Researcher: The target is a transcriptional regulator from Pseudoclavibacter.

Target sequence: MTTATTSRLEVMNRLGRAMADPSRSRILMRLLDGPDYPARLASDLGLTRQNVSNHLTCLRDCGIVVGTPEGRQTRYEIADPHLTQSLTTLVGVVLAVDEAAPCQDTSCPVPGCCEPGS

Starting binder: SKKEIEKLLEQFLAAYDKGASEKEILQALRKALRAVDNMELESEEDEEFLEEIMYEADDVFFMLVEKNPKLANRIDALIEAADAKFKKKKKARQ

In silico complex, binder last:
């Protein structure tokens, strides 16, 4: 097992990339409620098995979740209690966005930033 | 019946556990899913039973997807077809 110190900037960037995908964010939000299993995640969230597998692999390889083998299942959970606490707080944030005024800045480098919610 | 479905699922899982040929594993899965497709949903308990059966089949997909993607994809296709029929039956019962 190799542990490497990841810079604060890299942690921030990894978390940003992890949350940029709506399906991956739904998986993360589900795991805030406790550990879960890939088959249940796929069923409960209406995601394909391939989609869930790809997202869990991404989250695991980035150090955000850990998987613990349990027979034919793997139990996934958020790796760090600090992250669980931070994400729980983050999901309560209200962004000051005027949904009736579409974003007009085509030069914005953030994918999907100007798209309406809902 | 539920007992028949459980028996067929266990035969599928046993074929996977012992490393049977891909043909044998897929045939065992087809038999189990055919029995699932034939079951009438008469109660919430029947729905919960079939959900658990489908979760167990899904577990094999998740075990294989990194090691043997071709077999995993074939298993996924069979499960997806059964899932679609199951969801249709659930919706019709409501």
């Amino acid at each position: 097992m190799t542990t490497a110190t990841t810079s604060r900037l890299e942690v921030m960037n990894r978390l940003g990339r992890a949350m940029a995908d709506p399906s991956r964010s739904r998986i993360l939000m589900r795991l805030l409620d406790g550990p879960d299993y890939p088959a249940r995640l796929a069923s409960d969230l209406g995601l394909t098995r391939q989609n869930v597998s790809n997202h869990l692999t991404c989250l695991r390889d980035c150090g955000i979740v850990v998987g613990t083998p349990e027979g034919r299942q793997t139990r996934y959970e958020i790796a760090d209690p600090h992250l669980t606490q931070s994400l729980t707080t983050l999901v309560g944030v209200v962004l000051a966005v005027d949904e009736a005024a579409p974003c007009q800045d085509t030069s914005c480098p953030v994918p999907g930033c100007c798209e309406p919610g809902s | 019946s539920k007992k028949e479905i459980e028996k067929l699922l266990e035969q599928f899982l046993a074929a996977y556990d012992k490393g049977a040929s891909e043909k044998e594993i897929l045939q065992a899965l087809r038999k189990a899913l055919r029995a699932v497709d034939n079951m009438e949903l008469e109660s919430e308990e029947d729905e919960e039973f079939l959900e658990e059966i489908m979760y167990e089949a899904d577990d094999v997909f998740f075990m294989l997807v990194e090691k043997n993607p071709k077999l995993a994809n074939r298993i996924d296709a069979l499960i997806e077809a059964a899932d679609a029929k199951f969801k249709k039956k659930k919706k019709a019962r409501q």

Modeller: The structures are modelled, so every effect on binding is a prediction rather than a measurement.

Researcher: What happens with Asp58Pro, Phe62Leu and Glu66Asp together in the binder's third helix?

Modeller: The set is computed to be strongly unfavorable, with no reliable bound arrangement. In the starting binder, Asp58 forms a salt bridge with target Arg49, Phe62 rests against Pro38, Ala39, Arg49, Val52 and Ser53, and Glu66 bonds to Thr57 and Arg60. Proline may distort the helix and the shorter side chains may fall short, but their effects cannot be separated.

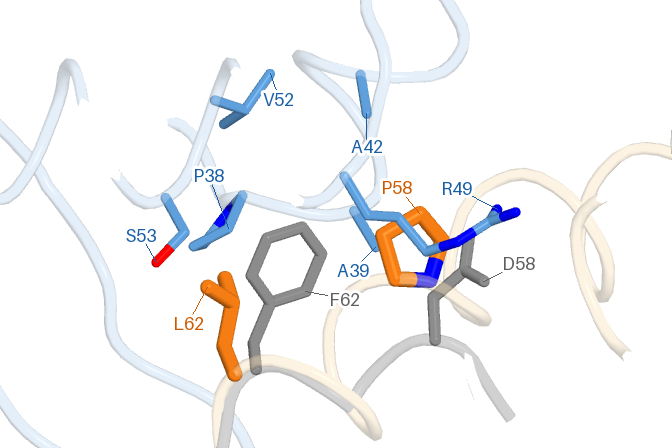
Phe62Leu and Asp58Pro are overlaid on the earlier pose near target Pro38, Ala39 and Arg49, with old side chains gray, new ones orange and target residues blue. Here and below, any dashes link polar atoms that lie close in one sampled model; the text goes by what most predictions agree on, which may be fewer bonds.

Researcher: And Phe61Tyr alone, in the same helix?

Modeller: That swap is computed to be unfavorable. Both rings lie against target Arg49 and Gln50, so the contacts don't explain the loss.

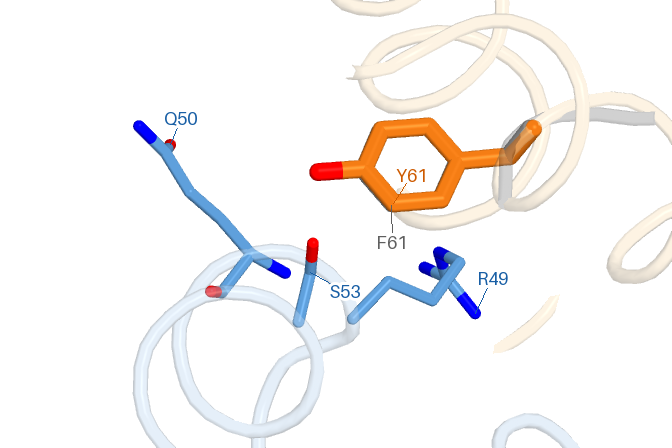
Phe61Tyr is shown with target Arg49, Gln50 and Ser53.

Researcher: How does Asp76Glu fare, in helix 4?

Modeller: It too is computed to be unfavorable. Glutamate still touches target Arg49 but loses aspartate's salt bridge. Binder Ile79 and Glu80 also lose hold of that arginine, and Phe62 leaves target Val52. The longer side chain seems to unsettle its neighbors despite keeping the charge.

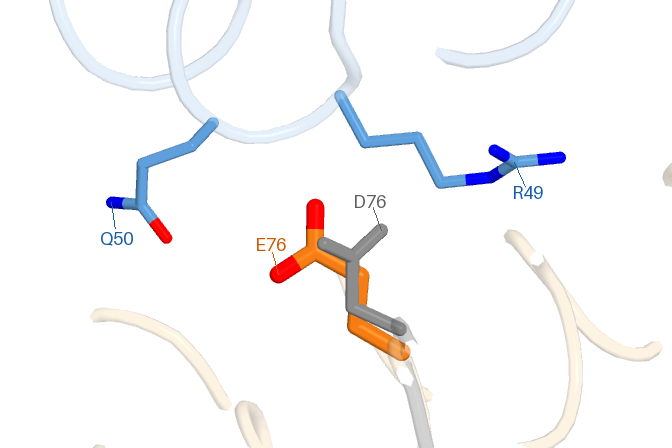
Asp76Glu appears beside target Arg49 and Gln50.

Researcher: What about Phe61Trp?

Modeller: Tryptophan is computed to be highly unfavorable. It keeps phenylalanine's contacts with target Arg49 and Gln50 and reaches Ser53. Binder Asp59 gains a hydrogen bond to target Gln73, but Asp83 loses its salt bridge to Arg49. The larger ring may shift the fit around that arginine.

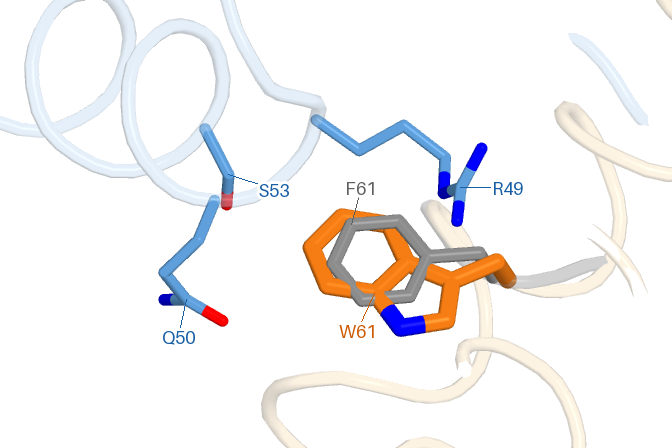
Phe61Trp is drawn with target Arg49, Gln50 and Ser53.

Researcher: And Phe61Arg?

Modeller: This candidate is computed to be very unfavorable, and its placement is uncertain. A flexible, positive side chain replaces the ring beside target Arg49, so both poorer packing and repulsion are plausible.

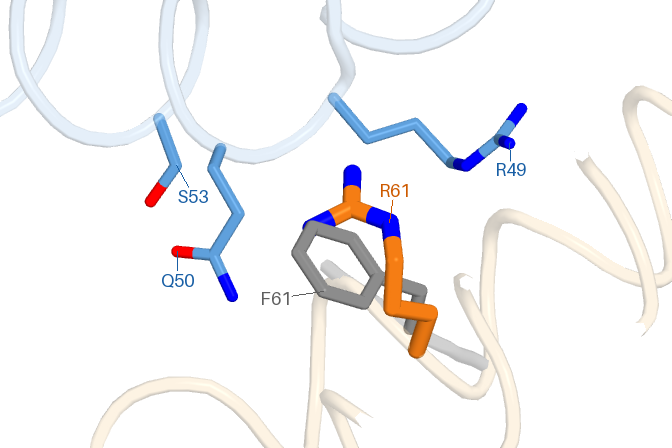
Phe61Arg is laid onto the earlier pose by target Arg49, Gln50 and Ser53.

Researcher: What does Glu66Tyr do?

Modeller: It is computed to be strongly unfavorable, leaving no dependable pose. Glutamate hydrogen-bonds to target Thr57 and pairs with Arg60. Neutral tyrosine cannot supply that salt bridge, which may account for the loss.

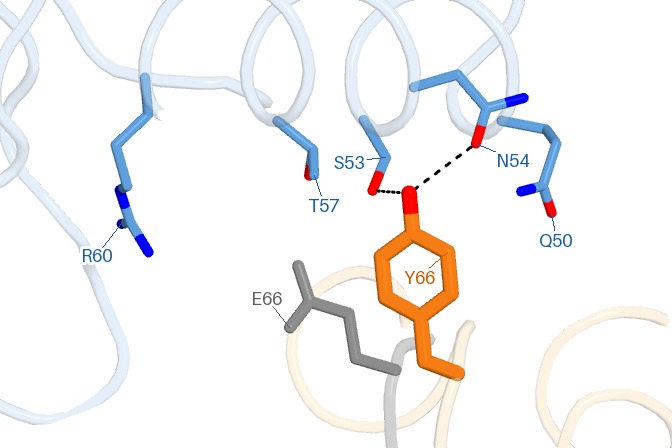
Glu66Tyr is shown near target Ser53, Thr57 and Arg60.

Researcher: How about Ile79Gly, in helix 4?

Modeller: Glycine is computed to be sharply unfavorable, and the binder has no clear placement. Isoleucine rests against target Arg49. Glycine offers no side chain for that job and tends to weaken helices, so either could matter.

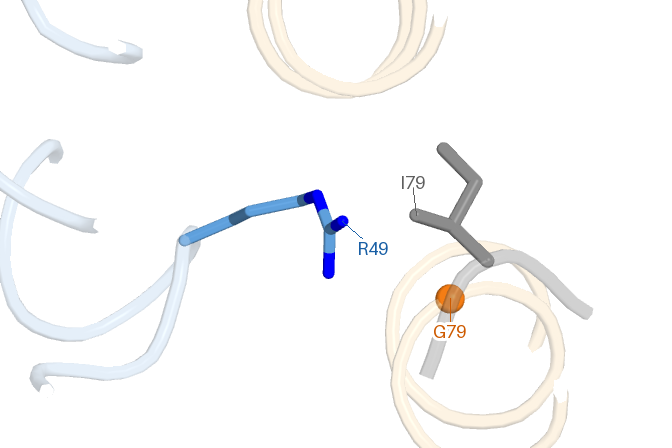
Ile79Gly appears with target Arg49.

Researcher: Suppose Phe62Leu, Glu66Leu and Asp76Tyr come together?

Modeller: The combination is computed to be very unfavorable, again without a trustworthy pose. It removes the ring lying across target Pro38, Ala39 and Val52, along with the acids that pair with Arg60 and Arg49. No single swap can be blamed.

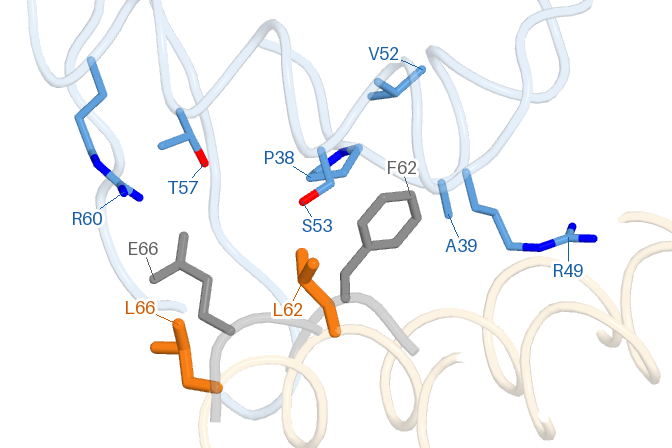
Phe62Leu and Glu66Leu are overlaid on the earlier pose near target Pro38, Arg49, Thr57 and Arg60.

Researcher: What of Asp17Glu, in helix 1?

Modeller: That swap is computed to be strongly unfavorable. Either acid forms a salt bridge with Arg72 in a target loop, so the contacts leave this large drop unexplained.

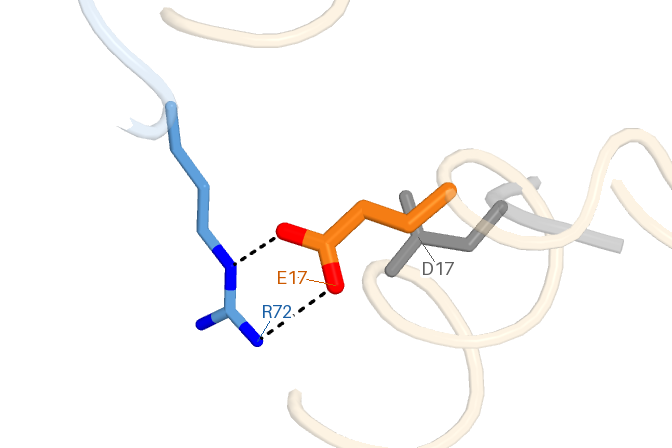
Asp17Glu is drawn beside target Arg72.

Researcher: And Asp58Gln with Met63Tyr and Ile79Trp?

Modeller: Together they are computed to be highly unfavorable, with no credible docking. Asp58 and Ile79 originally meet target Arg49, while Met63 lies against Arg72. All the replacements are larger, so crowding is one possibility.

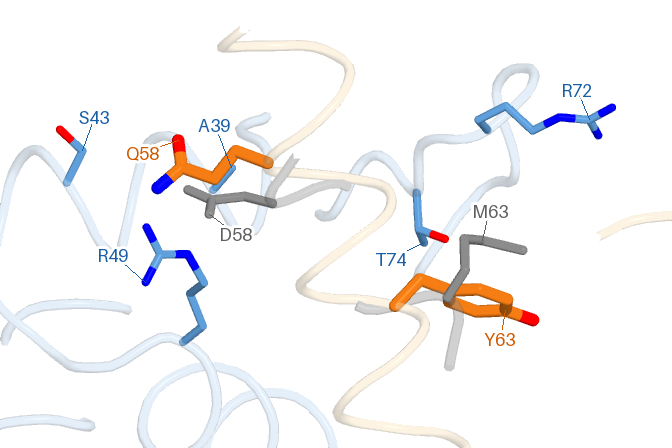
Asp58Gln and Met63Tyr are shown with target Ala39, Arg49 and Arg72.

Researcher: How does Phe61Ser do?

Modeller: Serine is computed to be very unfavorable, and the pose is unresolved. It is probably too small to cover target Arg49 and Gln50. With tyrosine, tryptophan and arginine also faring worse, this site appears to suit phenylalanine's particular size and nonpolar ring. The starting binder remains the current lead.

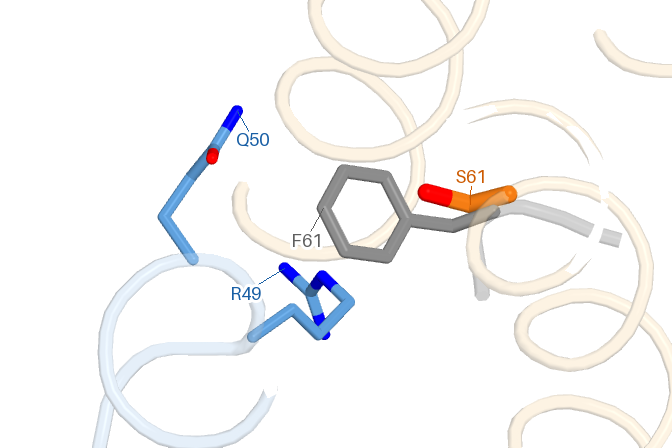
Phe61Ser is laid onto the earlier pose beside target Arg49 and Gln50.

Researcher: What about Ala82Ser, in helix 4?

Modeller: This one is computed to be favorable and becomes the current lead. Neither residue has a lasting contact with the target, so the interface offers no direct explanation.

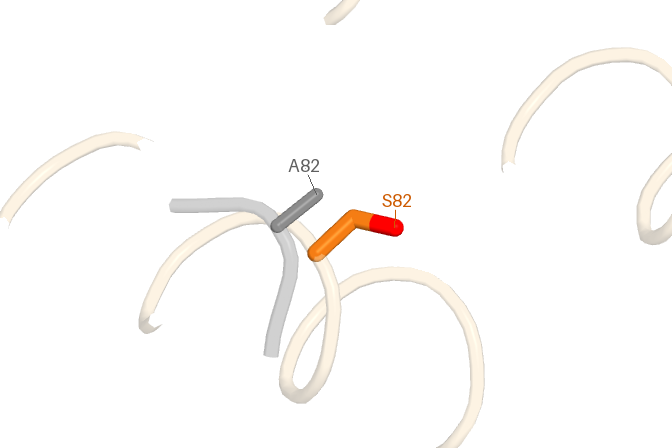
Ala82Ser is shown, with no target residue close enough to draw.

Researcher: And Asp58Ser on top of that?

Modeller: It is computed to be favorable, so the current lead now carries both serines. Aspartate's packing and salt bridge give way to a glancing touch on target Ala39 and Arg49. Binder Val65 also loses contact with target Ser53, and Asn73 loses its hydrogen bond to Gln50. Those losses don't explain a gain, though with other binder acids around Arg49, this charge seems dispensable.

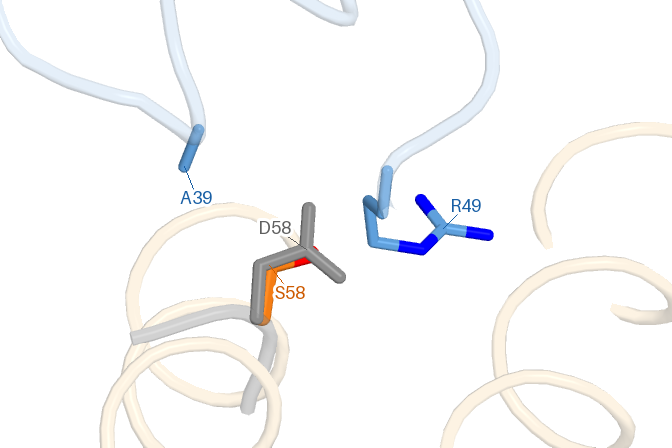
Asp58Ser appears with target Ala39 and Arg49.

Researcher: What happens with Asp59Arg, Phe62Leu and Glu66Arg?

Modeller: That candidate is computed to be strongly unfavorable and has no convincing pose. Asp59 sits against target Arg72 and Gln73, and Glu66 pairs with Arg60, so both charge reversals could cause repulsion. The Phe62 ring goes too, which leaves the cause open.

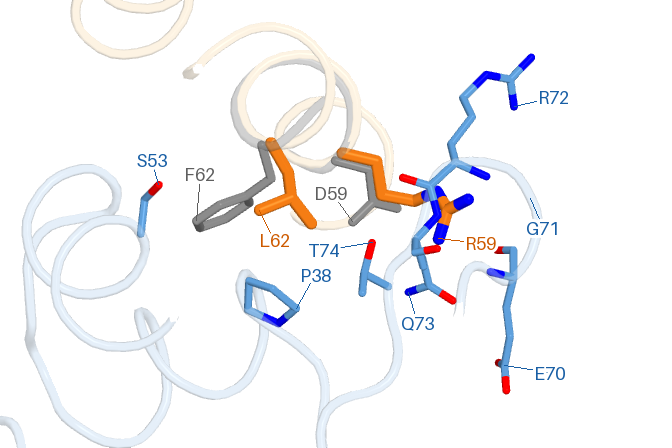
Phe62Leu and Asp59Arg are overlaid on the earlier pose near target Pro38, Ser53, Arg72 and Gln73.

Researcher: And Glu51Lys and Tyr55Asp in helix 3, with Ile79Leu?

Modeller: The set is computed to be favorable, and all of it enters the current lead. Glu51 has no stable partner, whereas lysine forms a salt bridge with target Asp44. Tyr55 lies against target Ala39, Arg40 and Ser43; aspartate keeps Ala39 and hydrogen-bonds to Ser43. Leucine preserves the packing on Arg49. Elsewhere, binder Tyr16 now meets target Arg72, and Asp59 hydrogen-bonds to Gln73. Better polar pairing may be the reason, but no swap earns the credit alone.

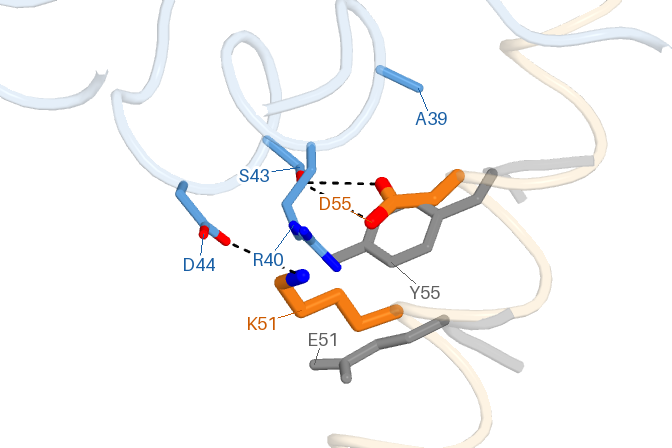
Tyr55Asp and Glu51Lys are drawn with target Ala39, Arg40, Ser43 and Asp44.

Researcher: What does Leu41Ile do, in a binder loop?

Modeller: It is computed to be about neutral and is not kept. Neither side chain engages the target consistently, which fits the lack of change.

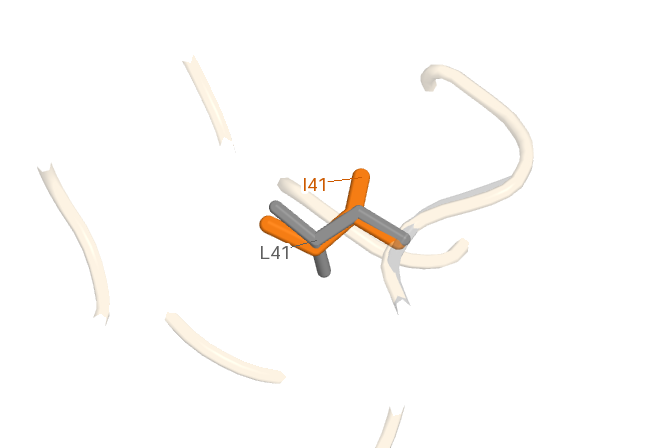
Leu41Ile is shown, with no target residue near enough to include.

Researcher: And Glu80Val, in helix 4?

Modeller: Valine is computed to be essentially neutral, so glutamate stays. Glu80 pairs with target Arg49 in the starting binder but only grazes it in the current lead, as does valine. There is presumably little left to lose.

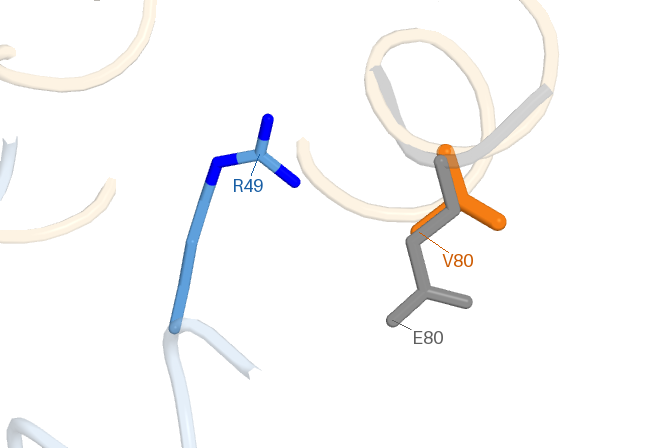
Glu80Val appears beside target Arg49.

Researcher: How about Glu56Trp, Ser58Ile and Val65Asn?

Modeller: These are computed to be very unfavorable together, with no reliable placement. In the current lead, Ser58 now hydrogen-bonds to target Arg49, which isoleucine's side chain cannot do. Glu56 only brushes target Arg72, and Val65 skims Gln50 and Ser53. The lost bond, added bulk or asparagine's weak helix preference could each contribute.

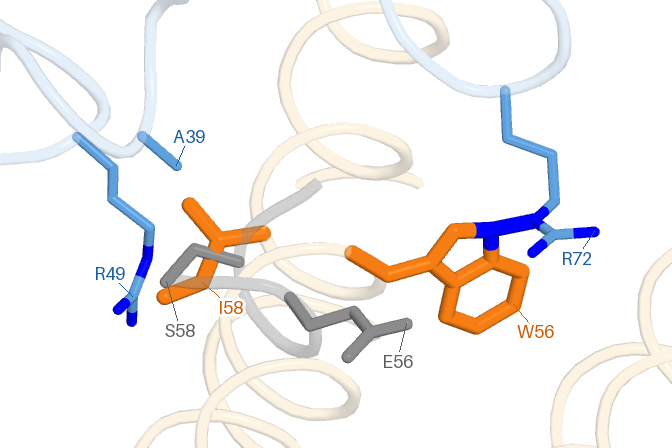
Ser58Ile and Glu56Trp are shown with target Ala39, Arg49 and Arg72.

Researcher: Which design comes out best overall?

Modeller: The one carrying Glu51Lys, Tyr55Asp, Asp58Ser, Ile79Leu and Ala82Ser. It is computed to be far more favorable than the start, with a confidently predicted interface.

Final binder: SKKEIEKLLEQFLAAYDKGASEKEILQALRKALRAVDNMELESEEDEEFLKEIMDEASDVFFMLVEKNPKLANRIDALLEASDAKFKKKKKARQ

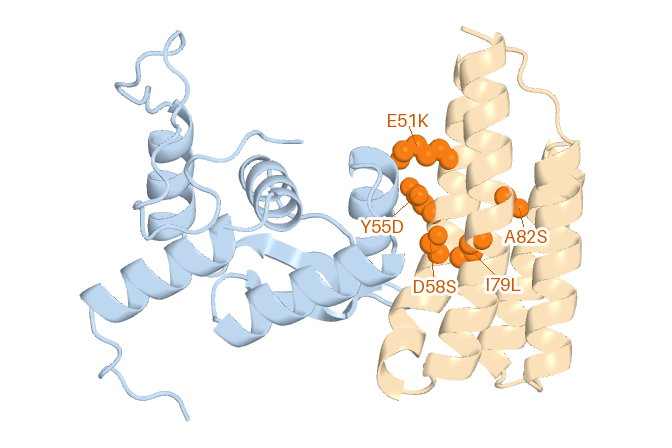
The final complex shows the target in pale blue, the binder in pale orange and side chains that differ from the start as orange spheres.

Researcher: So what does this target want from a binder?

Modeller: The predictions favor surrounding its arginines with acids and nonpolar packing. Target Arg49 takes salt bridges from binder Asp76 and Asp83, a hydrogen bond from Ser58, and packing from Phe61, Phe62 and Leu79. Target Arg72 pairs with binder Asp17 and rests against Leu13, Tyr16, Asp59 and Met63, while target Arg60 pairs with Glu66. Binder Phe62 also covers the patch around target Pro38, Ala39 and Val52, though it is never swapped alone. Binder Lys51 and Asp55 suit target Asp44 and Ser43, with support only as part of a set.

The predictions argue against replacing binder Phe61, lengthening the aspartates at 17 and 76, putting tyrosine at 66, or leaving 79 without a side chain. They favor serine over aspartate at 58 and, for unclear reasons, over alanine at 82. Exact fit appears to matter as much as charge, since even a swap that keeps its salt bridge can be computed to be strongly unfavorable.